User: What is the target?

Advisor: It is an HU domain-containing protein from Phocaeicola, possibly just one domain of it. The binder is an 82-residue helical minibinder.

User: Here is the target sequence: MKGVKMSINVTLVPYADAINKIGSKKKGFFPRSCARRSLSVMDLLSEMEEGNIARAIADKAVVEGFMHKLFETLKKGDLVKVDGYGYFKPILTTKEGTDKTRLKDEDIVFAKIDFVLTVAGKEKLKDTQFVIKSKNL

And the starting binder: MKDRSSSDYFFKIYISLARMIVDLLEEAEREGDEEKRKEYEKALKSLYDEVSKYDSFTDEEIARLEEKFERIMRRLEEERRR

Structure prediction before any mutation:
Amino acid sequence: MKGVKMSINVTLVPYADAINKIGSKKKGFFPRSCARRSLSVMDLLSEMEEGNIARAIADKAVVEGFMHKLFETLKKGDLVKVDGYGYFKPILTTKEGTDKTRLKDEDIVFAKIDFVLTVAGKEKLKDTQFVIKSKNL
Amino acid sequence: MKDRSSSDYFFKIYISLARMIVDLLEEAEREGDEEKRKEYEKALKSLYDEVSKYDSFTDEEIARLEEKFERIMRRLEEERRR
């Protein structure tokens, strides 16, 4: 029996050499993740409940309530910390065409929500394995 | 100024009702009561479907669902007392 593979497929993306190098030319790549599949929250909860759909549905109600409360809380300017992982942080930007030397309240918009890892959160990801897809070079 | 926590209440009763139905469903399974198990399974799926449209609900629709969920909660609580 083979277990589920615990790895991220990686595509290597070439980059141009630095313009002003002394002594050598460098070639290189930077890694990009390639998703294996896209899962919903219900998919995750069903796996957690080992296929017990009724329990997964009840669990989903909690997740939905949490997400609603989280968004309302972030709109109030609060940070939300998840012990052992990280915290949710609102990221703001300005409307297109805004005079940034004279910003007004109405020029500012909600750009996104970041999840910022703590040291503990980063540690949980350190054992991740990566598989480079050689055919994509 | 009045507390504007009505959305908090909606999710509170939604979560409570979902958990109660699962508890009753699992009890019916343990007792071998297939008729009750099917009833609770249908109720849970109906609850899931009704709430799936939450983002489009008006305040009136939310209030109506809160009243409906409260009635179901009371009925189920009475059934548990025998």

Where do they meet?

Advisor: Binder helices 1 and 2 lie against a helical stretch of the target. There, target Ala54, Ile57, Ala58, Ala61, Val62 and Gly65 form a nonpolar surface, bordered by Arg55, Lys60, Glu64, His68 and Lys69. All the complexes are models, and the outcomes drawn from them are predictions, not measurements.

User: Assess whether the binder mutation p.Leu44Tyr damages binding.

Advisor: It does; predicted binding suffers. Binder Leu44, in helix 2, rests against target Ala54 and Ile57. A tyrosine ring may be too bulky there, though the variant has no reliable placement to confirm this. The starting design remains the current lead.

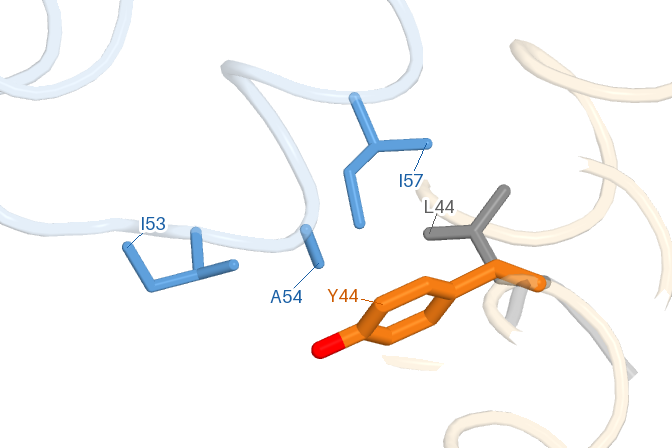
The p.Leu44Tyr site with target Ile53, Ala54 and Ile57, showing the old side chain in gray, the new in orange and target residues in blue. These views use one predicted model apiece and draw its polar contacts as dashes; the text counts only contacts that most of the models share.

User: Is the variant with p.Ser7Thr, p.Phe11Leu, p.Val22Glu and p.Glu26Asp predicted to improve on the current lead?

Advisor: No, it is a large predicted step backward. Along binder helix 1, Ser7 hydrogen-bonds to target His68, Phe11 covers target Glu64, Gly65 and His68, Val22 meets target Ala54, and Glu26 forms a salt bridge with target Arg55. With all four changed and the docking uncertain, no single mutation takes the blame.

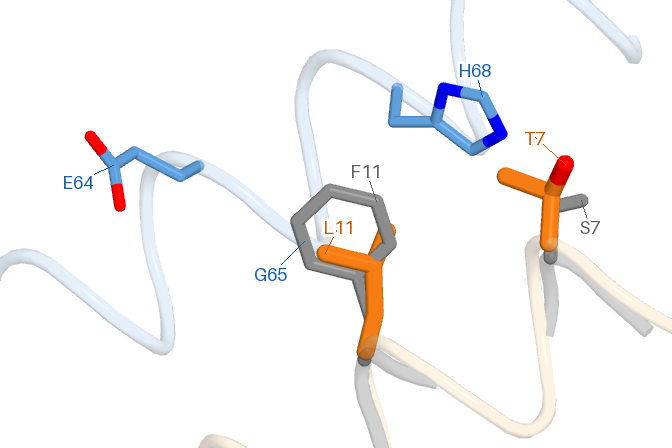
The p.Phe11Leu and p.Ser7Thr mutations, overlaid on the earlier pose beside target Glu64, Gly65 and His68.

User: By your best estimate, does combining p.Phe11Ile, p.Val22Ile, p.Glu26Ile and p.Val51Leu strengthen, weaken or preserve binding?

Advisor: It weakens it greatly, by this prediction. The binder gives up its Phe11 ring and the Glu26 charge facing target Arg55, while positions 22 and 51, near target Ala54 and Glu64 respectively, grow larger. Branched isoleucine may replace a flat ring poorly, but the new contacts are unresolved.

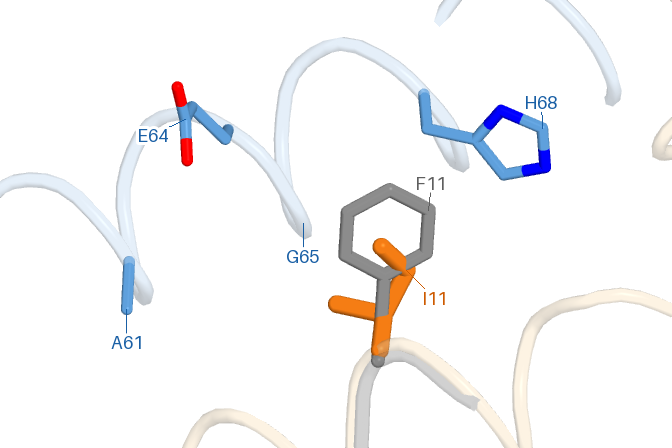
The p.Phe11Ile mutation, overlaid on the earlier pose beside target Ala61, Glu64, Gly65 and His68.

User: Is the variant with p.Arg4Glu and p.Ser7Ala worth pursuing?

Advisor: Yes, it is predicted to bind better and becomes the current lead. Binder position 4 has no stable contact before or after, and Ala7 only grazes target His68, losing serine's hydrogen bond. Binder Asp8 now bonds to that histidine, and binder Tyr48 reaches target Met42. The charge reversal may suit the target's nearby lysines, but neither mutation is tested alone.

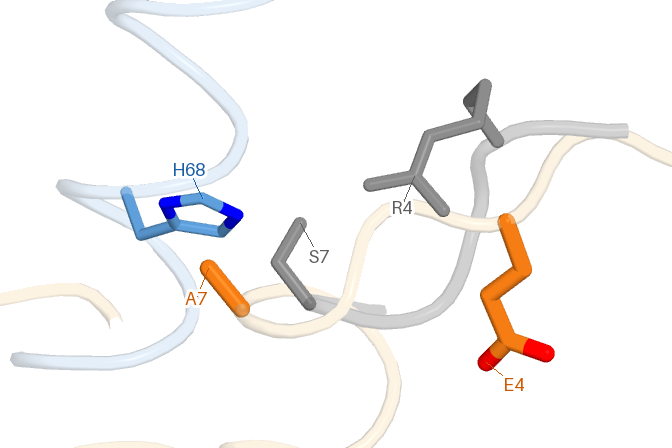
The p.Ser7Ala and p.Arg4Glu mutations with target His68.

User: Say whether p.Tyr48Ser raises binding.

Advisor: It does in the model, making this the current lead. In binder helix 2, Tyr48 lies against target Met42, Ile57 and Lys60, whereas serine merely brushes the last two. Target His68 gains packing from binder Tyr54 and loses its bond to binder Asp8. Perhaps removing the large ring lets the helices settle better.

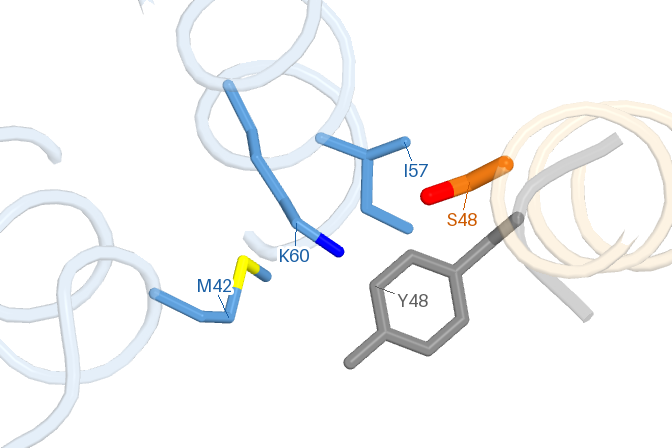
The p.Tyr48Ser mutation with target Met42, Ile57 and Lys60.

User: Is the variant with p.Phe11His, p.Leu25Val, p.Glu26Lys and p.Lys45His a weaker or stronger partner?

Advisor: Far weaker, the prediction suggests. No dependable arrangement emerges, but binder Lys26 would put a positive charge by target Arg55, and His11 would make the ring over target Gly65 more polar. Either could hurt. Binder Leu25, on target Ala54, and Lys45, skimming target Ile53 and Ile57, change too, so the cause stays open.

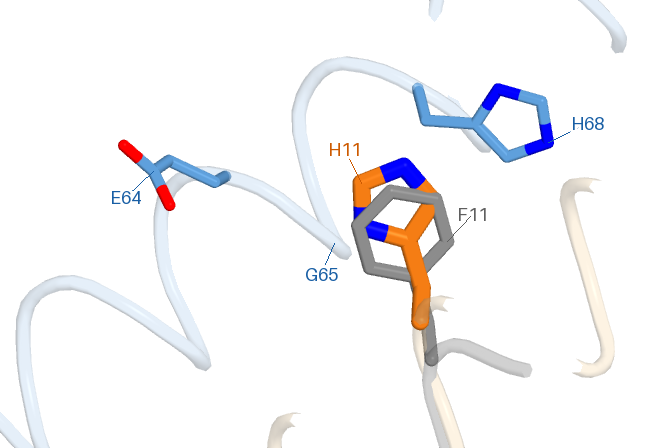
The p.Phe11His mutation with target Glu64, Gly65 and His68.

User: Assess whether p.Glu4Ile, p.Ala18Arg, p.Glu26Asp and p.Lys45Asn together damage binding.

Advisor: They do; predicted binding suffers badly. In the current lead, binder Glu4 pairs with target Lys76, though close to the like-charged Glu72. Binder Glu26 pairs with target Arg55, and binder Lys45 makes only light contact. Binder Ala18 sits against target Ala58, where arginine plausibly cannot fit, although the variant cannot be placed with confidence.

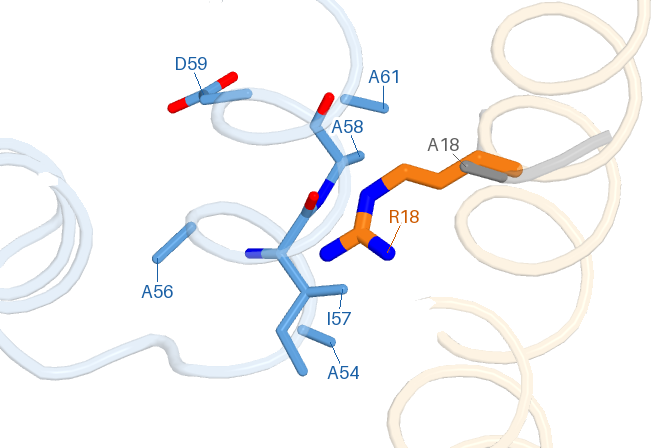
The p.Ala18Arg mutation, overlaid on the earlier pose near target Ala54, Ile57, Ala58 and Ala61.

User: Is the variant with p.Phe11Tyr and p.Glu26Asp predicted to be an improvement?

Advisor: No, it is a predicted step backward. Binder Tyr11 keeps the ring's contacts, and Asp26 still pairs with target Arg55. Binder Tyr54 leaves target His68, while binder Asp8 and Ser52 gain hydrogen bonds to target His68 and Lys60 respectively. These exchanges do not clearly explain the decline.

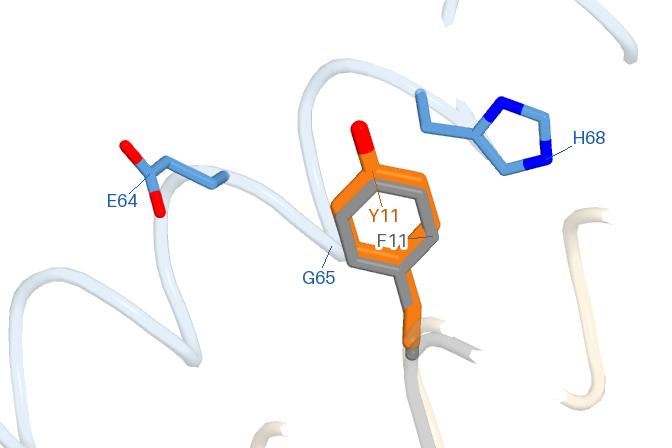
The p.Phe11Tyr mutation with target Glu64, Gly65 and His68.

User: Would you estimate that p.Tyr14Asp with p.Leu44Asn strengthens, weakens or preserves binding?

Advisor: The pair sharply weakens computed binding. Binder Tyr14, in helix 1, covers target Ala61 and hydrogen-bonds to target Glu64; aspartate instead sets a like charge beside that glutamate. Binder Asn44 still meets target Ala54 and Ile57, but brings a polar amide to nonpolar partners. Both mismatches may contribute. The binder also shifts, and its Tyr54 loses target His68.

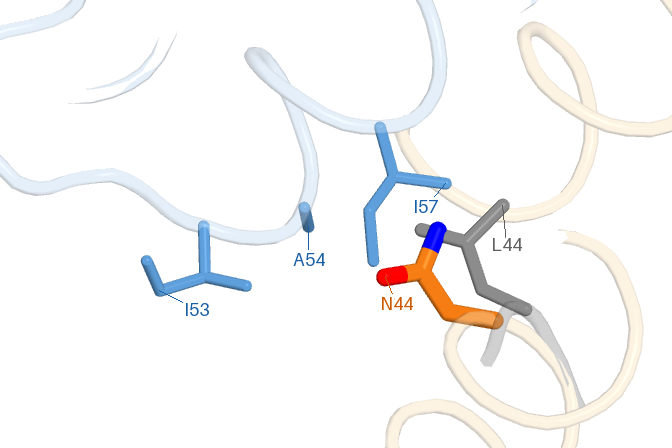
The p.Leu44Asn mutation with target Ile53, Ala54 and Ile57.

User: Is the p.Tyr14Met variant worth pursuing?

Advisor: No, it is expected to bind worse. Methionine makes no lasting contact, giving up both target Ala61 and Glu64. Binder Val51 and Ser52 pick up that glutamate, but apparently cannot compensate for a side chain that offers both a ring and a hydroxyl.

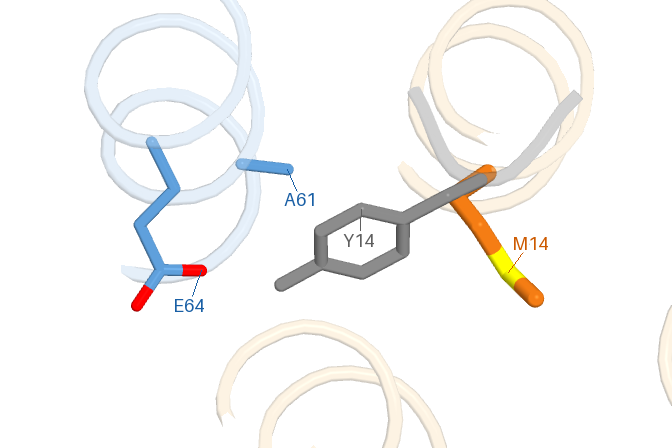
The p.Tyr14Met mutation with target Ala61 and Glu64.

User: Say whether p.Glu26Pro raises binding.

Advisor: It doesn't; it lowers predicted binding. The salt bridge to target Arg55 disappears, and proline, lacking a backbone amide hydrogen, may disturb binder helix 1. Binder Val22 moves from target Ala54 to Arg55 and Ala58, and binder Glu4 gains a bridge to target Lys69, seemingly without making up the loss.

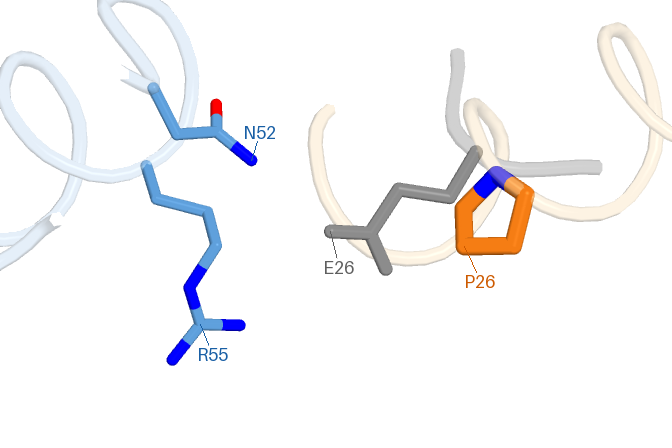
The p.Glu26Pro mutation with target Asn52 and Arg55.

User: Is the variant with p.Asp8Asn, p.Val22Ala, p.Leu25Val and p.Glu78Ala a weaker or stronger partner?

Advisor: Stronger, as modelled, and all four mutations enter the current lead. Binder Asn8 gives up a salt bridge to target Lys69 but removes a negative charge near target Glu72. The smaller Ala22 and Val25 keep touching target Ala54, with Ala22 also meeting target Arg55. Binder position 78, in helix 3, stays out of contact.

New salt bridges join binder Glu4 to target Lys69 and binder Asp23 to target Arg55, and binder Glu26 hydrogen-bonds to target Asn52. Smaller side chains may allow a closer approach, but the credit belongs to the set.

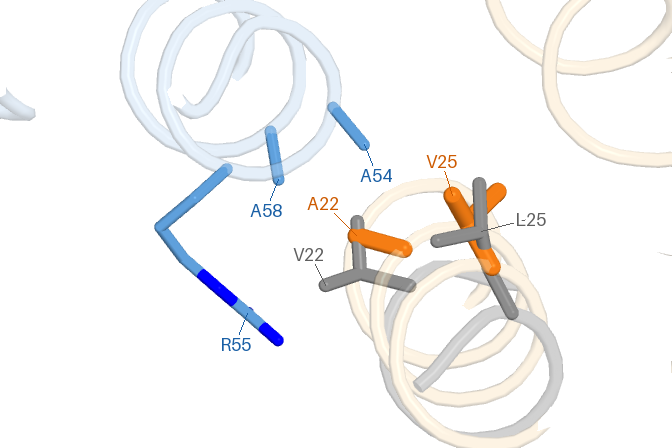
The p.Val22Ala and p.Leu25Val mutations with target Ala54, Arg55 and Ala58.

User: Assess whether p.Phe11Thr, p.Asp23Tyr, p.Val25Ile and p.Glu41Leu together damage binding.

Advisor: They do; modelled binding falls steeply. Binder Thr11 retains only target Gly65, and Tyr23 loses the bridge to target Arg55, both plausible costs. Binder Ile25 keeps target Ala54, while Leu41 loses a faint touch on target Ile53. Elsewhere, binder Lys45 comes off target Ile57, and binder Glu26 adds packing against target Arg55.

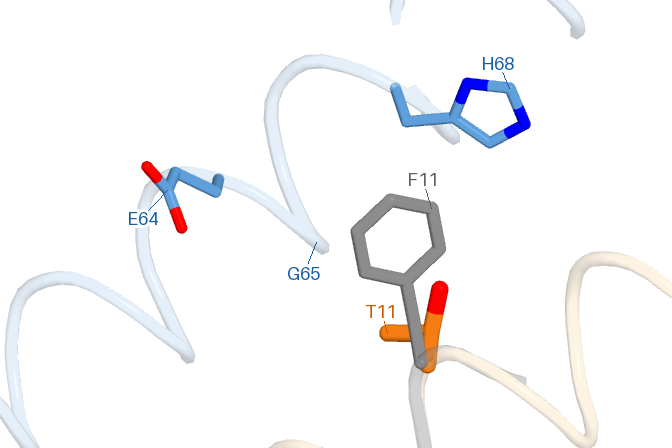
The p.Phe11Thr mutation with target Glu64, Gly65 and His68.

User: Is the variant with p.Ile15Thr and p.Ala18Arg predicted to improve on the current lead?

Advisor: No, the prediction is a large step backward. In binder helix 1, Ile15 nestles against target Ala61 and Val62, and Ala18 against target Ala58. Adding polarity, bulk and charge probably disrupts this nonpolar fit, though there is no trustworthy pose to inspect. Both variants containing Arg18 fare very poorly, but neither isolates it.

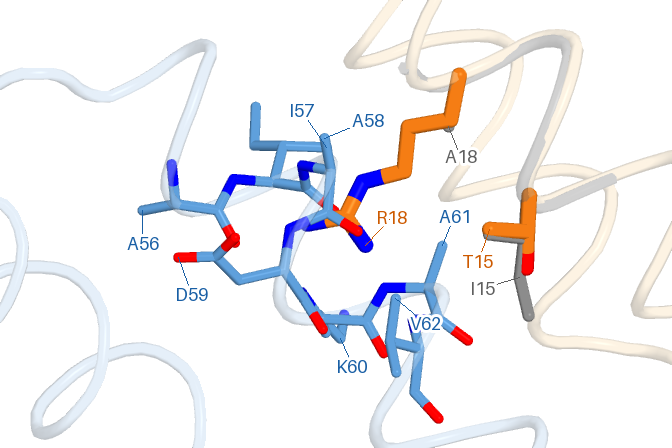
The p.Ala18Arg and p.Ile15Thr mutations, overlaid on the earlier pose near target Ile57, Ala58, Ala61 and Val62.

User: What is your estimate for p.Phe11Tyr alone: does it strengthen, weaken or preserve binding?

Advisor: It roughly preserves predicted binding, and the current lead keeps Phe11. Either ring spans target Glu64, Gly65 and His68, so the hydroxyl seems tolerated. This points to p.Glu26Asp as the liability in the earlier pairing, although the surrounding binder sequence differs.

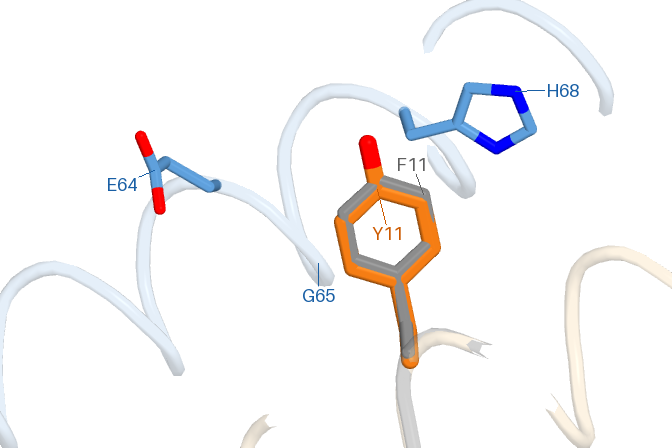
The p.Phe11Tyr mutation beside target Glu64, Gly65 and His68.

User: Is the variant with p.Tyr14Arg and p.Leu44Ile worth pursuing?

Advisor: No, it is predicted to bind far worse. Binder Arg14 forms a salt bridge with target Glu64 but leaves target Ala61. Binder Ile44 keeps target Ala54 and Ile57, while binder Lys45 loses that isoleucine and binder Val51 gains target Glu64. A charge pair may be a poor trade for ring packing, though isoleucine's different branching could also matter.

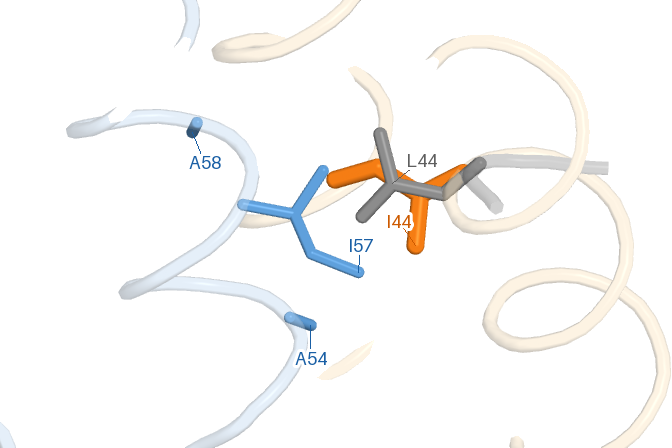
The p.Leu44Ile mutation with target Ala54, Ile57 and Ala58.

User: Say whether p.Glu4Ile raises binding.

Advisor: It doesn't; computed binding is about flat, so binder Glu4 stays. Its salt bridges to target Lys69 and Lys76 give way to isoleucine resting against target Glu72. The new packing may offset the loss, or the bridges may add little because water competes for the charges.

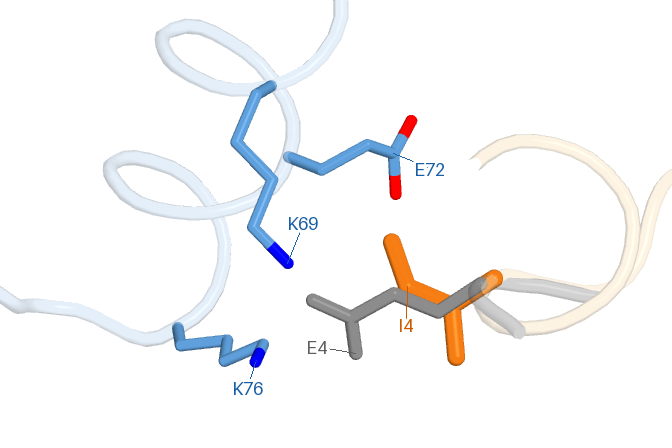
The p.Glu4Ile mutation with target Lys69, Glu72 and Lys76.

User: Is the variant with p.Tyr14Asn, p.Arg19Glu, p.Ala22Pro and p.Tyr54Phe a weaker or stronger partner?

Advisor: Much weaker, by prediction. Binder Asn14 hardly reaches target Ala61 and loses the bond to target Glu64. Of binder Arg19's light contacts, glutamate keeps only target Val62. Binder Pro22 adds target Ala58, Phe54 retains target His68, and Glu26 loses target Asn52. The missing ring at position 14 and a proline within helix 1 are both plausible causes.

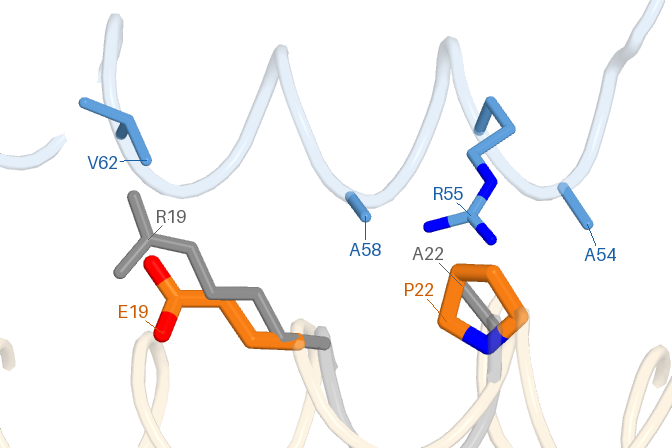
The p.Ala22Pro and p.Arg19Glu mutations with target Ala54, Arg55, Ala58 and Val62.

User: Which design is best overall?

Advisor: The one carrying p.Arg4Glu, p.Ser7Ala, p.Asp8Asn, p.Val22Ala, p.Leu25Val, p.Tyr48Ser and p.Glu78Ala. It is predicted to bind far better than the start, with a confidently modelled interface.

Its sequence is: MKDESSANYFFKIYISLARMIADLVEEAEREGDEEKRKEYEKALKSLSDEVSKYDSFTDEEIARLEEKFERIMRRLEAERRR

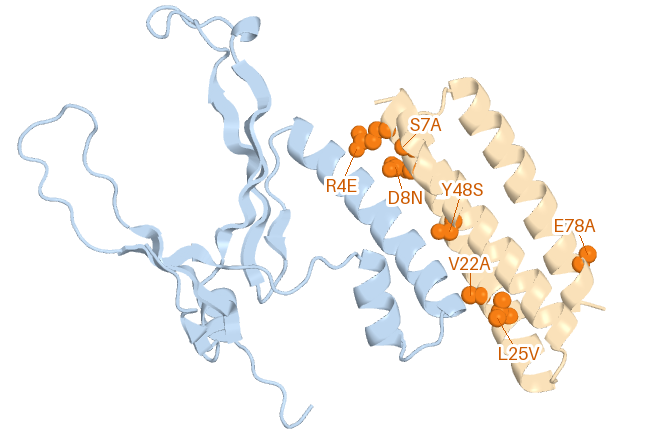
The whole final complex, with the target pale blue, the binder pale orange and side chains that differ from the start as orange spheres.

User: What does this target want from a binder?

Advisor: The predictions favor a close nonpolar fit with polar partners at its edges. On the binder, that means phenylalanine or tyrosine at 11 over target Gly65 and His68, tyrosine at 14 for target Ala61 and Glu64, and leucine at 44 for target Ala54 and Ile57. Serine is preferred to tyrosine at 48. Combined mutations suggest, less firmly, keeping binder Ile15 and the compact Ala18, Ala22 and Val25.

Around target Arg55, the models favor binder Glu26, probably helped by Asp23, while binder position 4 accepts glutamate or isoleucine. They argue against removing the binder's rings at 11 and 14, crowding the nonpolar center with bulky or charged side chains, and putting proline into helix 1.